The starting design is a 64-residue helical minibinder that lays its first two helices against a MarR family winged helix-turn-helix transcriptional regulator from Rhodobacterales.

The target sequence is: MTEPSALPNMPGHLIRLMQQHATAVFHEAMRREGQEITPVQFAAMVVLAERPGLDQAGLARAIAHDRATIGGVVRRLVEKGAISRVPDLDDRRAFRLELTLEGSDWLAQLQPLVARVQDSILDGLEPGERATLMALMRKLVVRKG

The starting binder sequence is: GLIERFETVLQQYIVRSRNDPGATLADLLAMFREALEYFLRKAGSEEEARRLREIHAATVRAVQ

Predicted starting complex, target first:
């Protein structure tokens, strides 16, 4: 090891670089396709498509983001007409979130684009390496319920 | 295309229904009808409209 600095060999640093790469690939692909959406906004739409009726705190937990960030995400998606707030029948001061029909159609348009983004993020790995990397990442981040 | 997006939306609604213990068949069918009306407004030809109606009818049969 001829390392003058330990930074390039730190797993935390490499993870940070991979996250920056993934974000850049996503933003470039969406810009090229004329789509104004961030990865977190996309994740929120995916979760709400599968689990309608989450409140904002539930959405934040489902996508593993802080509540302040999710507040902005929800506001922007409501402004775009992609999701709506529905009064909670059990708590009149609370709102549940749901995908609008326009949001569902938009998600259907986005999904193949994002699938290509996911493929591009791992470009340069052989299929076996890709499968191994995904398995190892899942092993590290999967929480037991 | 429009047809593929409609199919995707209907499948998302089926997944939603499976993940919601309070969901009823009547609610799911109402959501299918609402989606059909939305996509029919976007259809650019009579052929697309026909395809949308065919997909809707087949999906309704599949979930009953």
């Amino acid at each position: 090891m001829t390392e003058p600095s330990a930074l390039p060999n730190m797993p935390g640093h490499l993870i940070r670089l991979m996250q920056q790469h993934a974000t850049a690939v996503f933003h470039e692909a969406m810009r090229r396709e004329g789509q104004e959406i961030t990865p977190v906004q996309f994740a929120a739409m995916v979760v709400l498509a599968e689990r309608p009726g989450l409140d904002q705190a539930g959405l934040a937990r489902a996508i593993a983001h802080d509540r302040a960030t999710i507040g902005g995400v929800v506001r922007r998606l409501v402004e775009k007409g992609a999701i709506s707030r529905v009064p909670d029948l059990d708590d009149r001061r609370a709102f549940r979130l749901e995908l609008t029909l326009e949001g569902s159609d938009w998600l259907a348009q986005l999904q193949p684009l994002v699938a290509r983004v996911q493929d591009s993020i791992l470009d340069g790995l052989e299929p076996g390496e890709r499968a191994t990397l995904m398995a190892l990442m899942r092993k590290l981040v999967v929480r037991k319920g | 295309g429009l047809i593929e997006r409609f199919e995707t939306v209907l499948q998302q609604y089926i997944v939603r229904s499976r993940n919601d213990p309070g969901a009823t068949l009547a609610d799911l069918l109402a959501m299918f009808r609402e989606a059909l009306e939305y996509f029919l407004r976007k259809a650019g030809s009579e052929e697309e409209a026909r395809r949308l109606r065919e997909i809707h009818a087949a999906t309704v049969r599949a979930v009953q």

All structures and binding outcomes described here come from computation, and none is a measurement. On the binder's first helix, R5 forms a salt bridge with target D105 and rests against A108 and Q109, while T8 meets A108 and V9 meets S104. Further along, binder V15 lies against target E50, R16 against P52, and N19 hydrogen-bonds to the E50 backbone. From the second helix, binder Y38 covers target L101, E102 and D105, hydrogen-bonding to D105, which F39 also contacts. Each trial mutates the best design so far, called the incumbent, and is compared with it.

In the first trial, R5->L is predicted to reduce binding sharply. Leucine is hydrophobic and cannot replace the salt bridge that arginine makes with target D105. The variant has no reliable placement on the target, which suggests that this charge pair helps anchor the first helix.

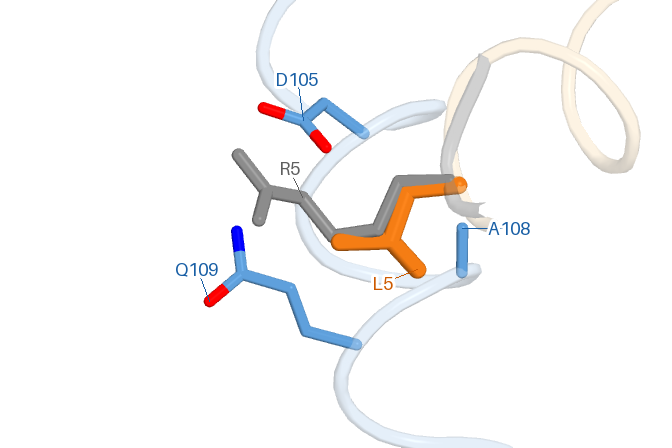
R5->L near target D105, A108 and Q109, with the old side chain in gray, the new one in orange and target residues in blue. Here and below, any dashes link polar atoms that lie close in one sampled model; only those that persist from model to model count as bonds in the text.

The affinity of the R16->K + N19->Q variant is estimated to be far lower than the incumbent's. Both mutations are conservative, yet the binder no longer settles into a clear position. Lysine may sit differently against target P52, or the longer glutamine may miss the E50 backbone; the pair does not separate these possibilities.

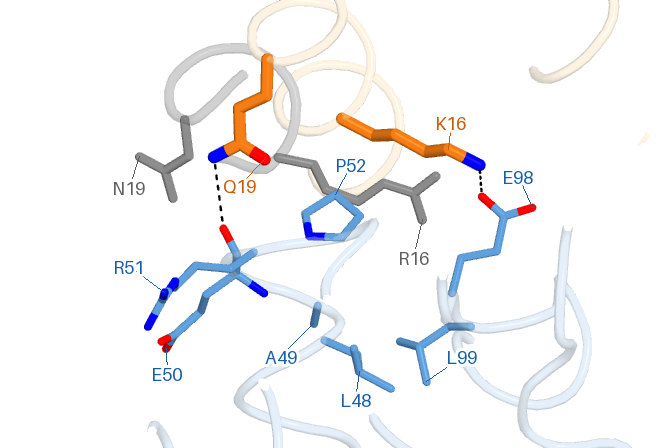
R16->K + N19->Q with target residues including E50, R51 and P52.

The E34->V + F39->H variant should bind much less tightly than the incumbent. On the second helix, E34 only grazes target L101, whereas F39 lies against D105. The modelled arrangement becomes uncertain, and either the more polar ring at 39 or valine's weaker preference for helices could contribute.

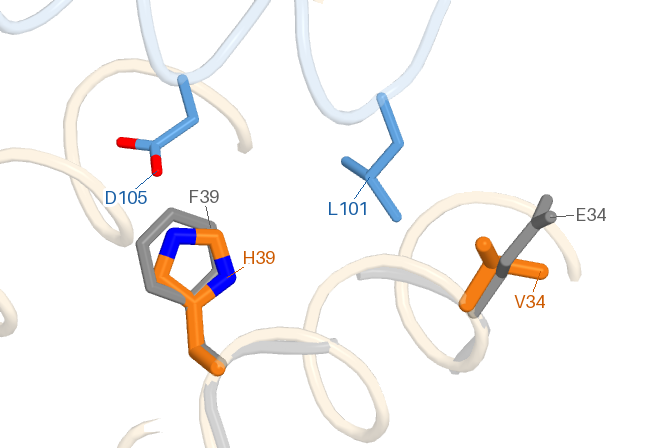
E34->V + F39->H beside target L101 and D105.

For E34->H + K42->R, the computed result is much weaker binding. The binder shifts to a different pose: H34 leaves target L101 to meet G81 and T100 and hydrogen-bond to E102, while position 42 trades a faint contact with D105 for one with W106. These new contacts apparently do not compensate for leaving the original arrangement.

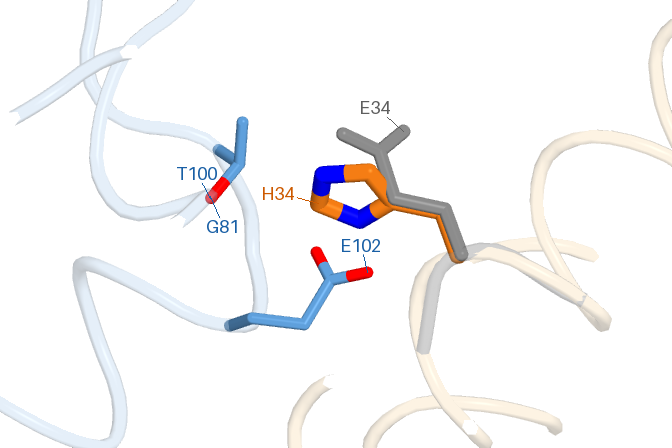
E34->H with target G81, T100 and E102.

With R16->D, the predicted strength of binding shrinks greatly. Arginine rests against target P52, but the aspartate variant cannot be placed with any certainty. A negative charge near the target's acidic E50 and E98 is a plausible cause.

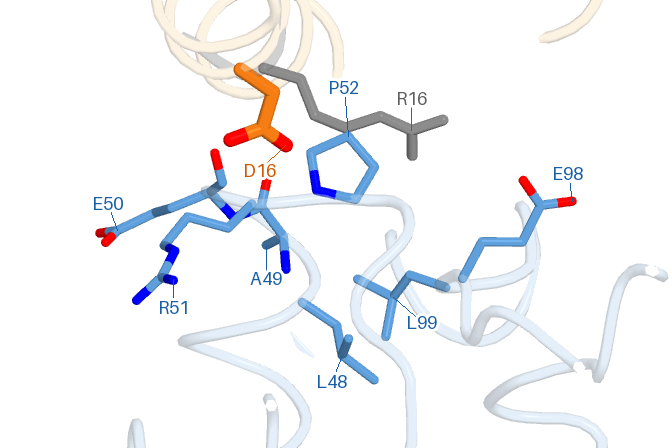
R16->D with target residues including E50, P52 and E98.

Adding V9->T to the binder should make binding much weaker. Valine sits against target S104, and threonine keeps its shape while exchanging a methyl group for a hydroxyl. No dependable pose remains, perhaps because the hydroxyl is shielded from water without finding a partner.

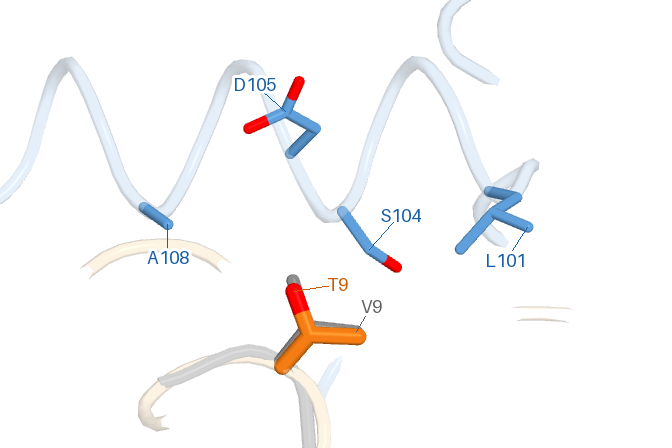
V9->T with target L101, S104, D105 and A108.

In this binder, N19->H is expected to reduce binding. The hydrogen bond to the backbone of target E50 gives way to a glancing contact, and binder V15 loses its hold on E50 too. The small asparagine amide seems to secure this end of the helix in a way the ring cannot.

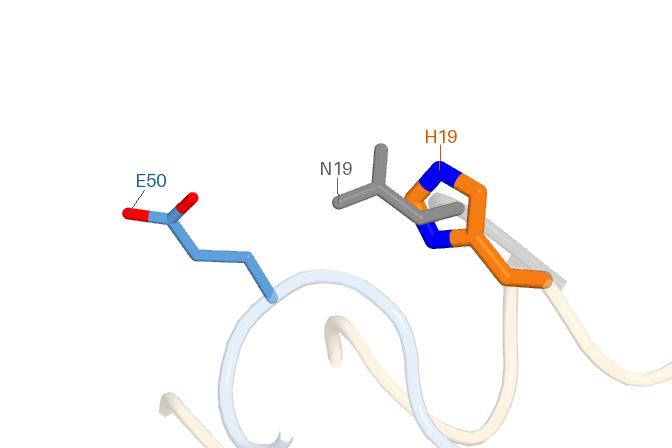
N19->H beside target E50.

The R16->G variant's affinity is estimated to be higher than the incumbent's, and the mutation is carried forward. Where arginine leans on target P52, glycine only brushes A49, E50 and P52. Since glycine usually destabilizes a helix and adds no substantial contact here, the likely benefit is room for the binder to settle against the target.

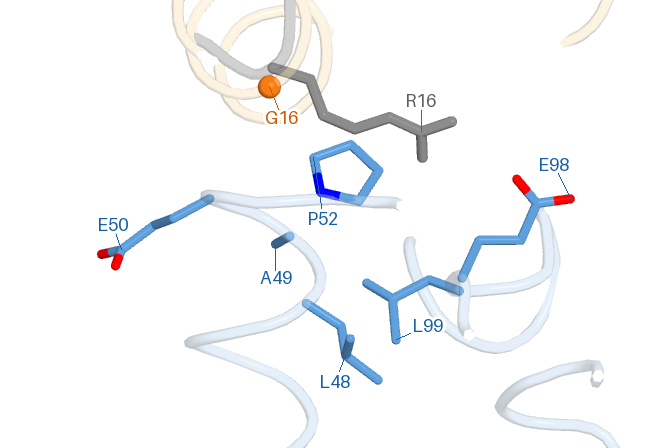
R16->G with target residues including A49, E50 and P52.

The Y38->H variant should bind less tightly than the new incumbent. Histidine still lies against target L101, E102 and D105 and still hydrogen-bonds to D105, so the contacts do not explain the decline. Tyrosine's larger ring may simply cover this surface better.

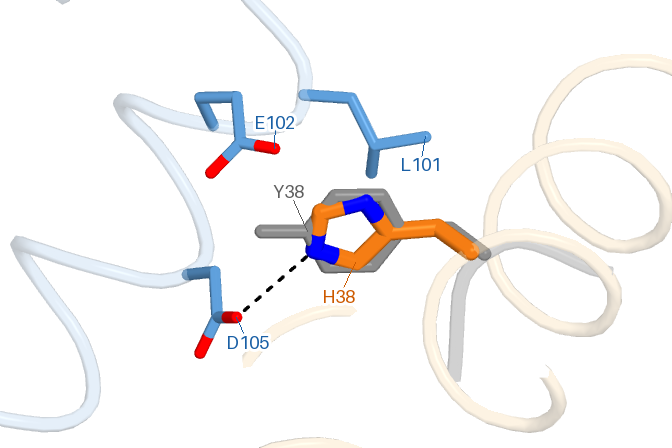
Y38->H against target L101, E102 and D105.

Computation gives much weaker binding for R5->Q + F39->L. Both original residues engage target D105, and the variant removes the charge from one and the aromatic ring from the other. Its position on the target is unresolved, as with leucine at 5, although the change at 39 may share responsibility.

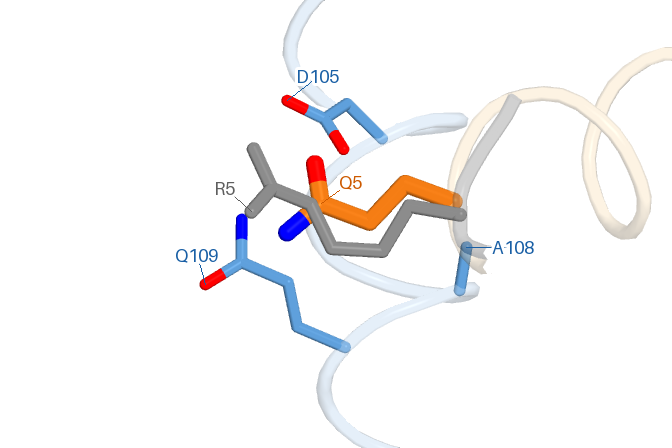
R5->Q near target D105, A108 and Q109.

For N19->K + Y38->N, the modelled strength of binding falls steeply. The pair replaces the hydrogen-bonding residues at both the E50 and D105 patches of the target, and no trustworthy pose emerges. Asparagine has too little bulk to cover what tyrosine does, but the loss cannot be assigned to either mutation alone.

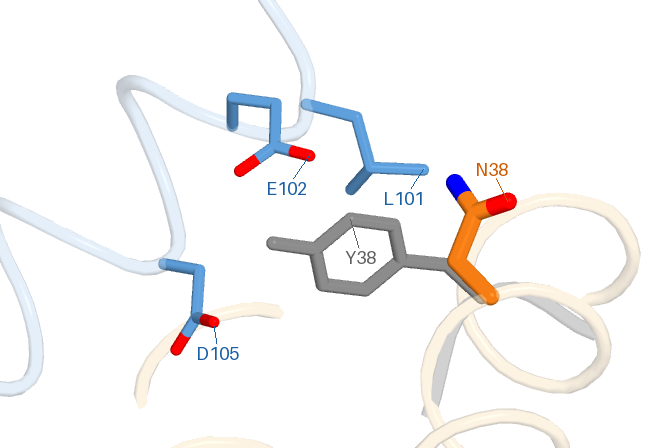
Y38->N near target L101, E102 and D105.

Introducing G16->K should make binding weaker. In place of glycine's light contacts, lysine rests on target P52 and forms a salt bridge with E98, while binder Y13 and E34 come against target L101. More contacts thus accompany a poorer prediction, consistent with a site where leaving space is worth more than a charge pair.

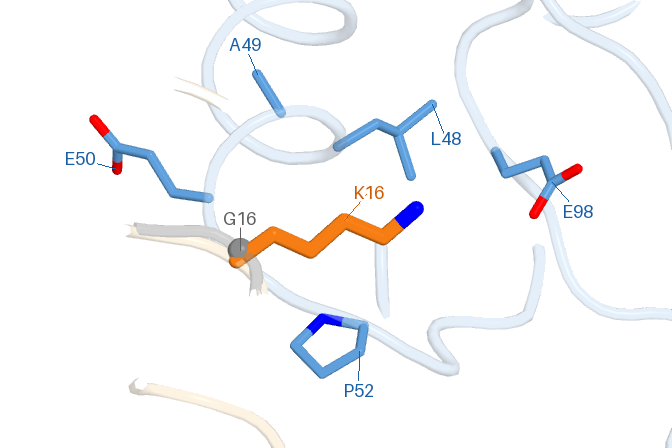
G16->K with target residues including P52 and E98.

The mutation V15->K is predicted to reduce binding severely. Valine lies against target E50, and a lysine might seem a natural partner for that glutamate, yet the variant finds no well-defined position. The contact probably depends on a compact nonpolar surface, which a flexible, charged side chain supplies poorly.

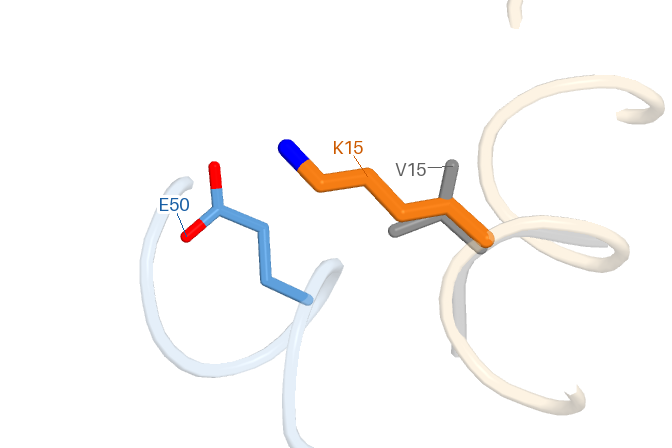
V15->K beside target E50.

The estimated affinity of the E34->F + Y38->H variant is far below the incumbent's. Phenylalanine might be expected to improve on glutamate's slight contact with target L101, but the pose becomes indeterminate. Y38->H alone costs less and keeps its contacts, so the bulky ring at 34 appears to deepen the loss.

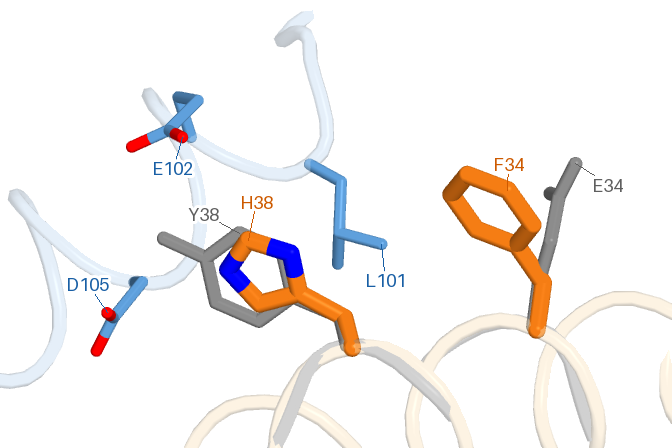
E34->F + Y38->H near target L101, E102 and D105.

The V15->I + E48->Q variant should bind more tightly than the incumbent, and both mutations are retained. Isoleucine keeps the contact with target E50 while offering a little more nonpolar surface. Binder position 48, on the third helix, has no lasting target contact in either form, although losing its negative charge could help near an acidic site. The contacts are unchanged and do not reveal which mutation matters.

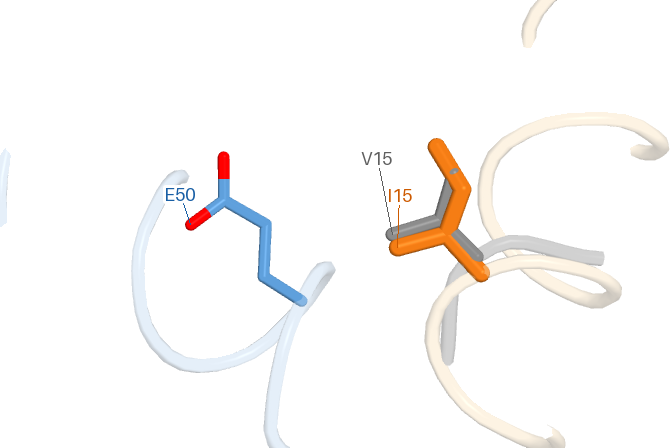
V15->I against target E50.

The calculation for R5->T indicates much weaker binding. Threonine is short and neutral, so it cannot reproduce the salt bridge to target D105 and offers less surface to A108 and Q109. As with leucine and glutamine here, the binder's placement is left in doubt, supporting a need for arginine's reach and charge.

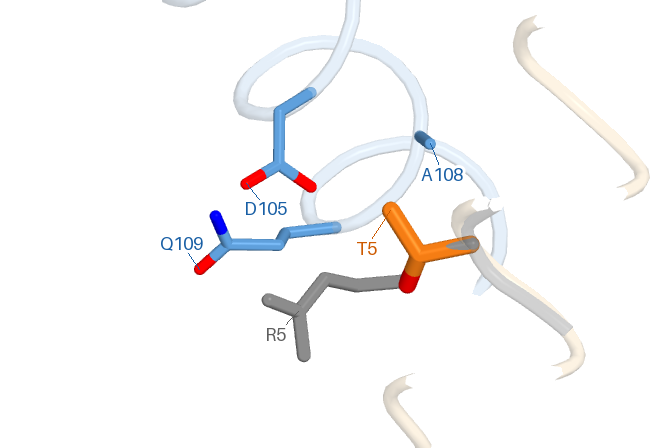
R5->T near target D105, A108 and Q109.

With Q12->F, the predicted strength of binding grows, and this variant becomes the incumbent. Glutamine at this first-helix position rests only against target A49, whereas phenylalanine also reaches S104, L107, A108 and Q111. The ring appears to fill a largely nonpolar recess between the target helices carrying A49 and L107.

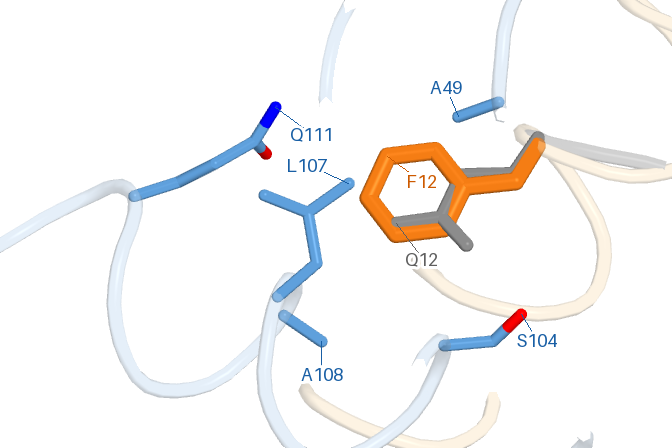
Q12->F among target A49, S104, L107, A108 and Q111.

Making F12->Q + G16->R, which restores the starting residues, should leave binding much weaker. Glutamine only skims the recess that phenylalanine occupies, and arginine returns to target P52, now with a salt bridge to E98. The result agrees with the separate trials at these positions, and again a bridge to E98 does not rescue the variant.

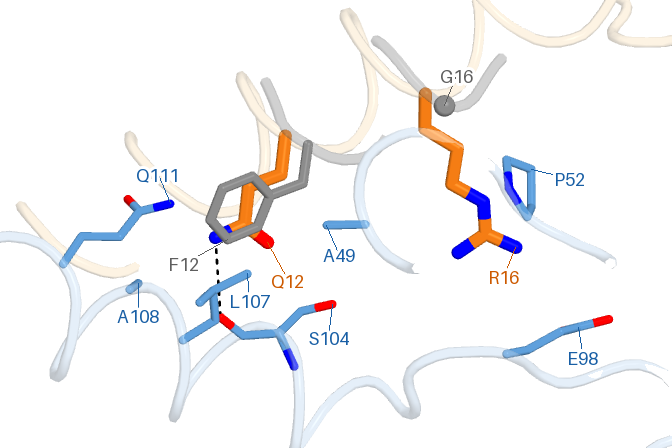
F12->Q + G16->R with target A49, P52, E98, S104, L107, A108 and Q111.

The best design overall carries Q12->F + V15->I + R16->G + E48->Q. It is predicted to bind far better than the starting design, and its interface is modelled with confidence.

Its sequence is: GLIERFETVLQFYIIGSRNDPGATLADLLAMFREALEYFLRKAGSEEQARRLREIHAATVRAVQ

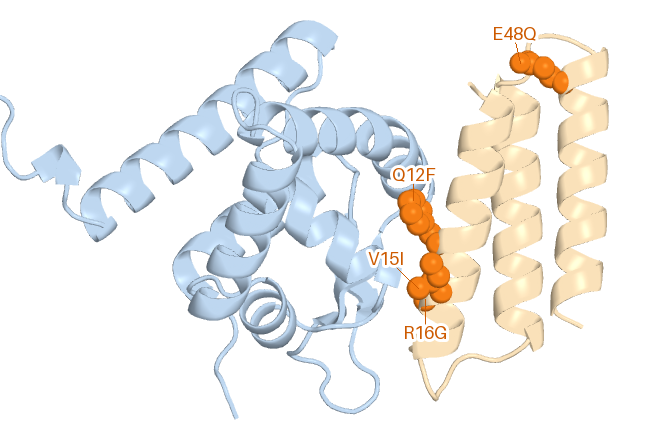
The final complex, with the target in pale blue, the binder in pale orange and the side chains that differ from the start as orange spheres.

For this target, the predictions favor a binder that surrounds D105 and fills the recess beside it. Arginine at binder position 5 supplies the salt bridge, tyrosine at 38 adds a broad ring and a hydrogen bond, and phenylalanine at 12 occupies the space between target A49 and L107. Valine at 9 is preferred to its polar counterpart against target S104. Binder T8 and F39 complete this patch, although T8 is untested and F39 is varied only alongside other mutations.

Near target E50 and P52, the predictions favor a branched nonpolar residue at binder position 15, glycine at 16 and asparagine at 19 for the backbone hydrogen bond. They argue against neutral replacements at 5, smaller side chains at 38 and, less directly, changes at 34. They also disfavor lysine at 15 and charged residues at 16, even where the target offers an acidic partner.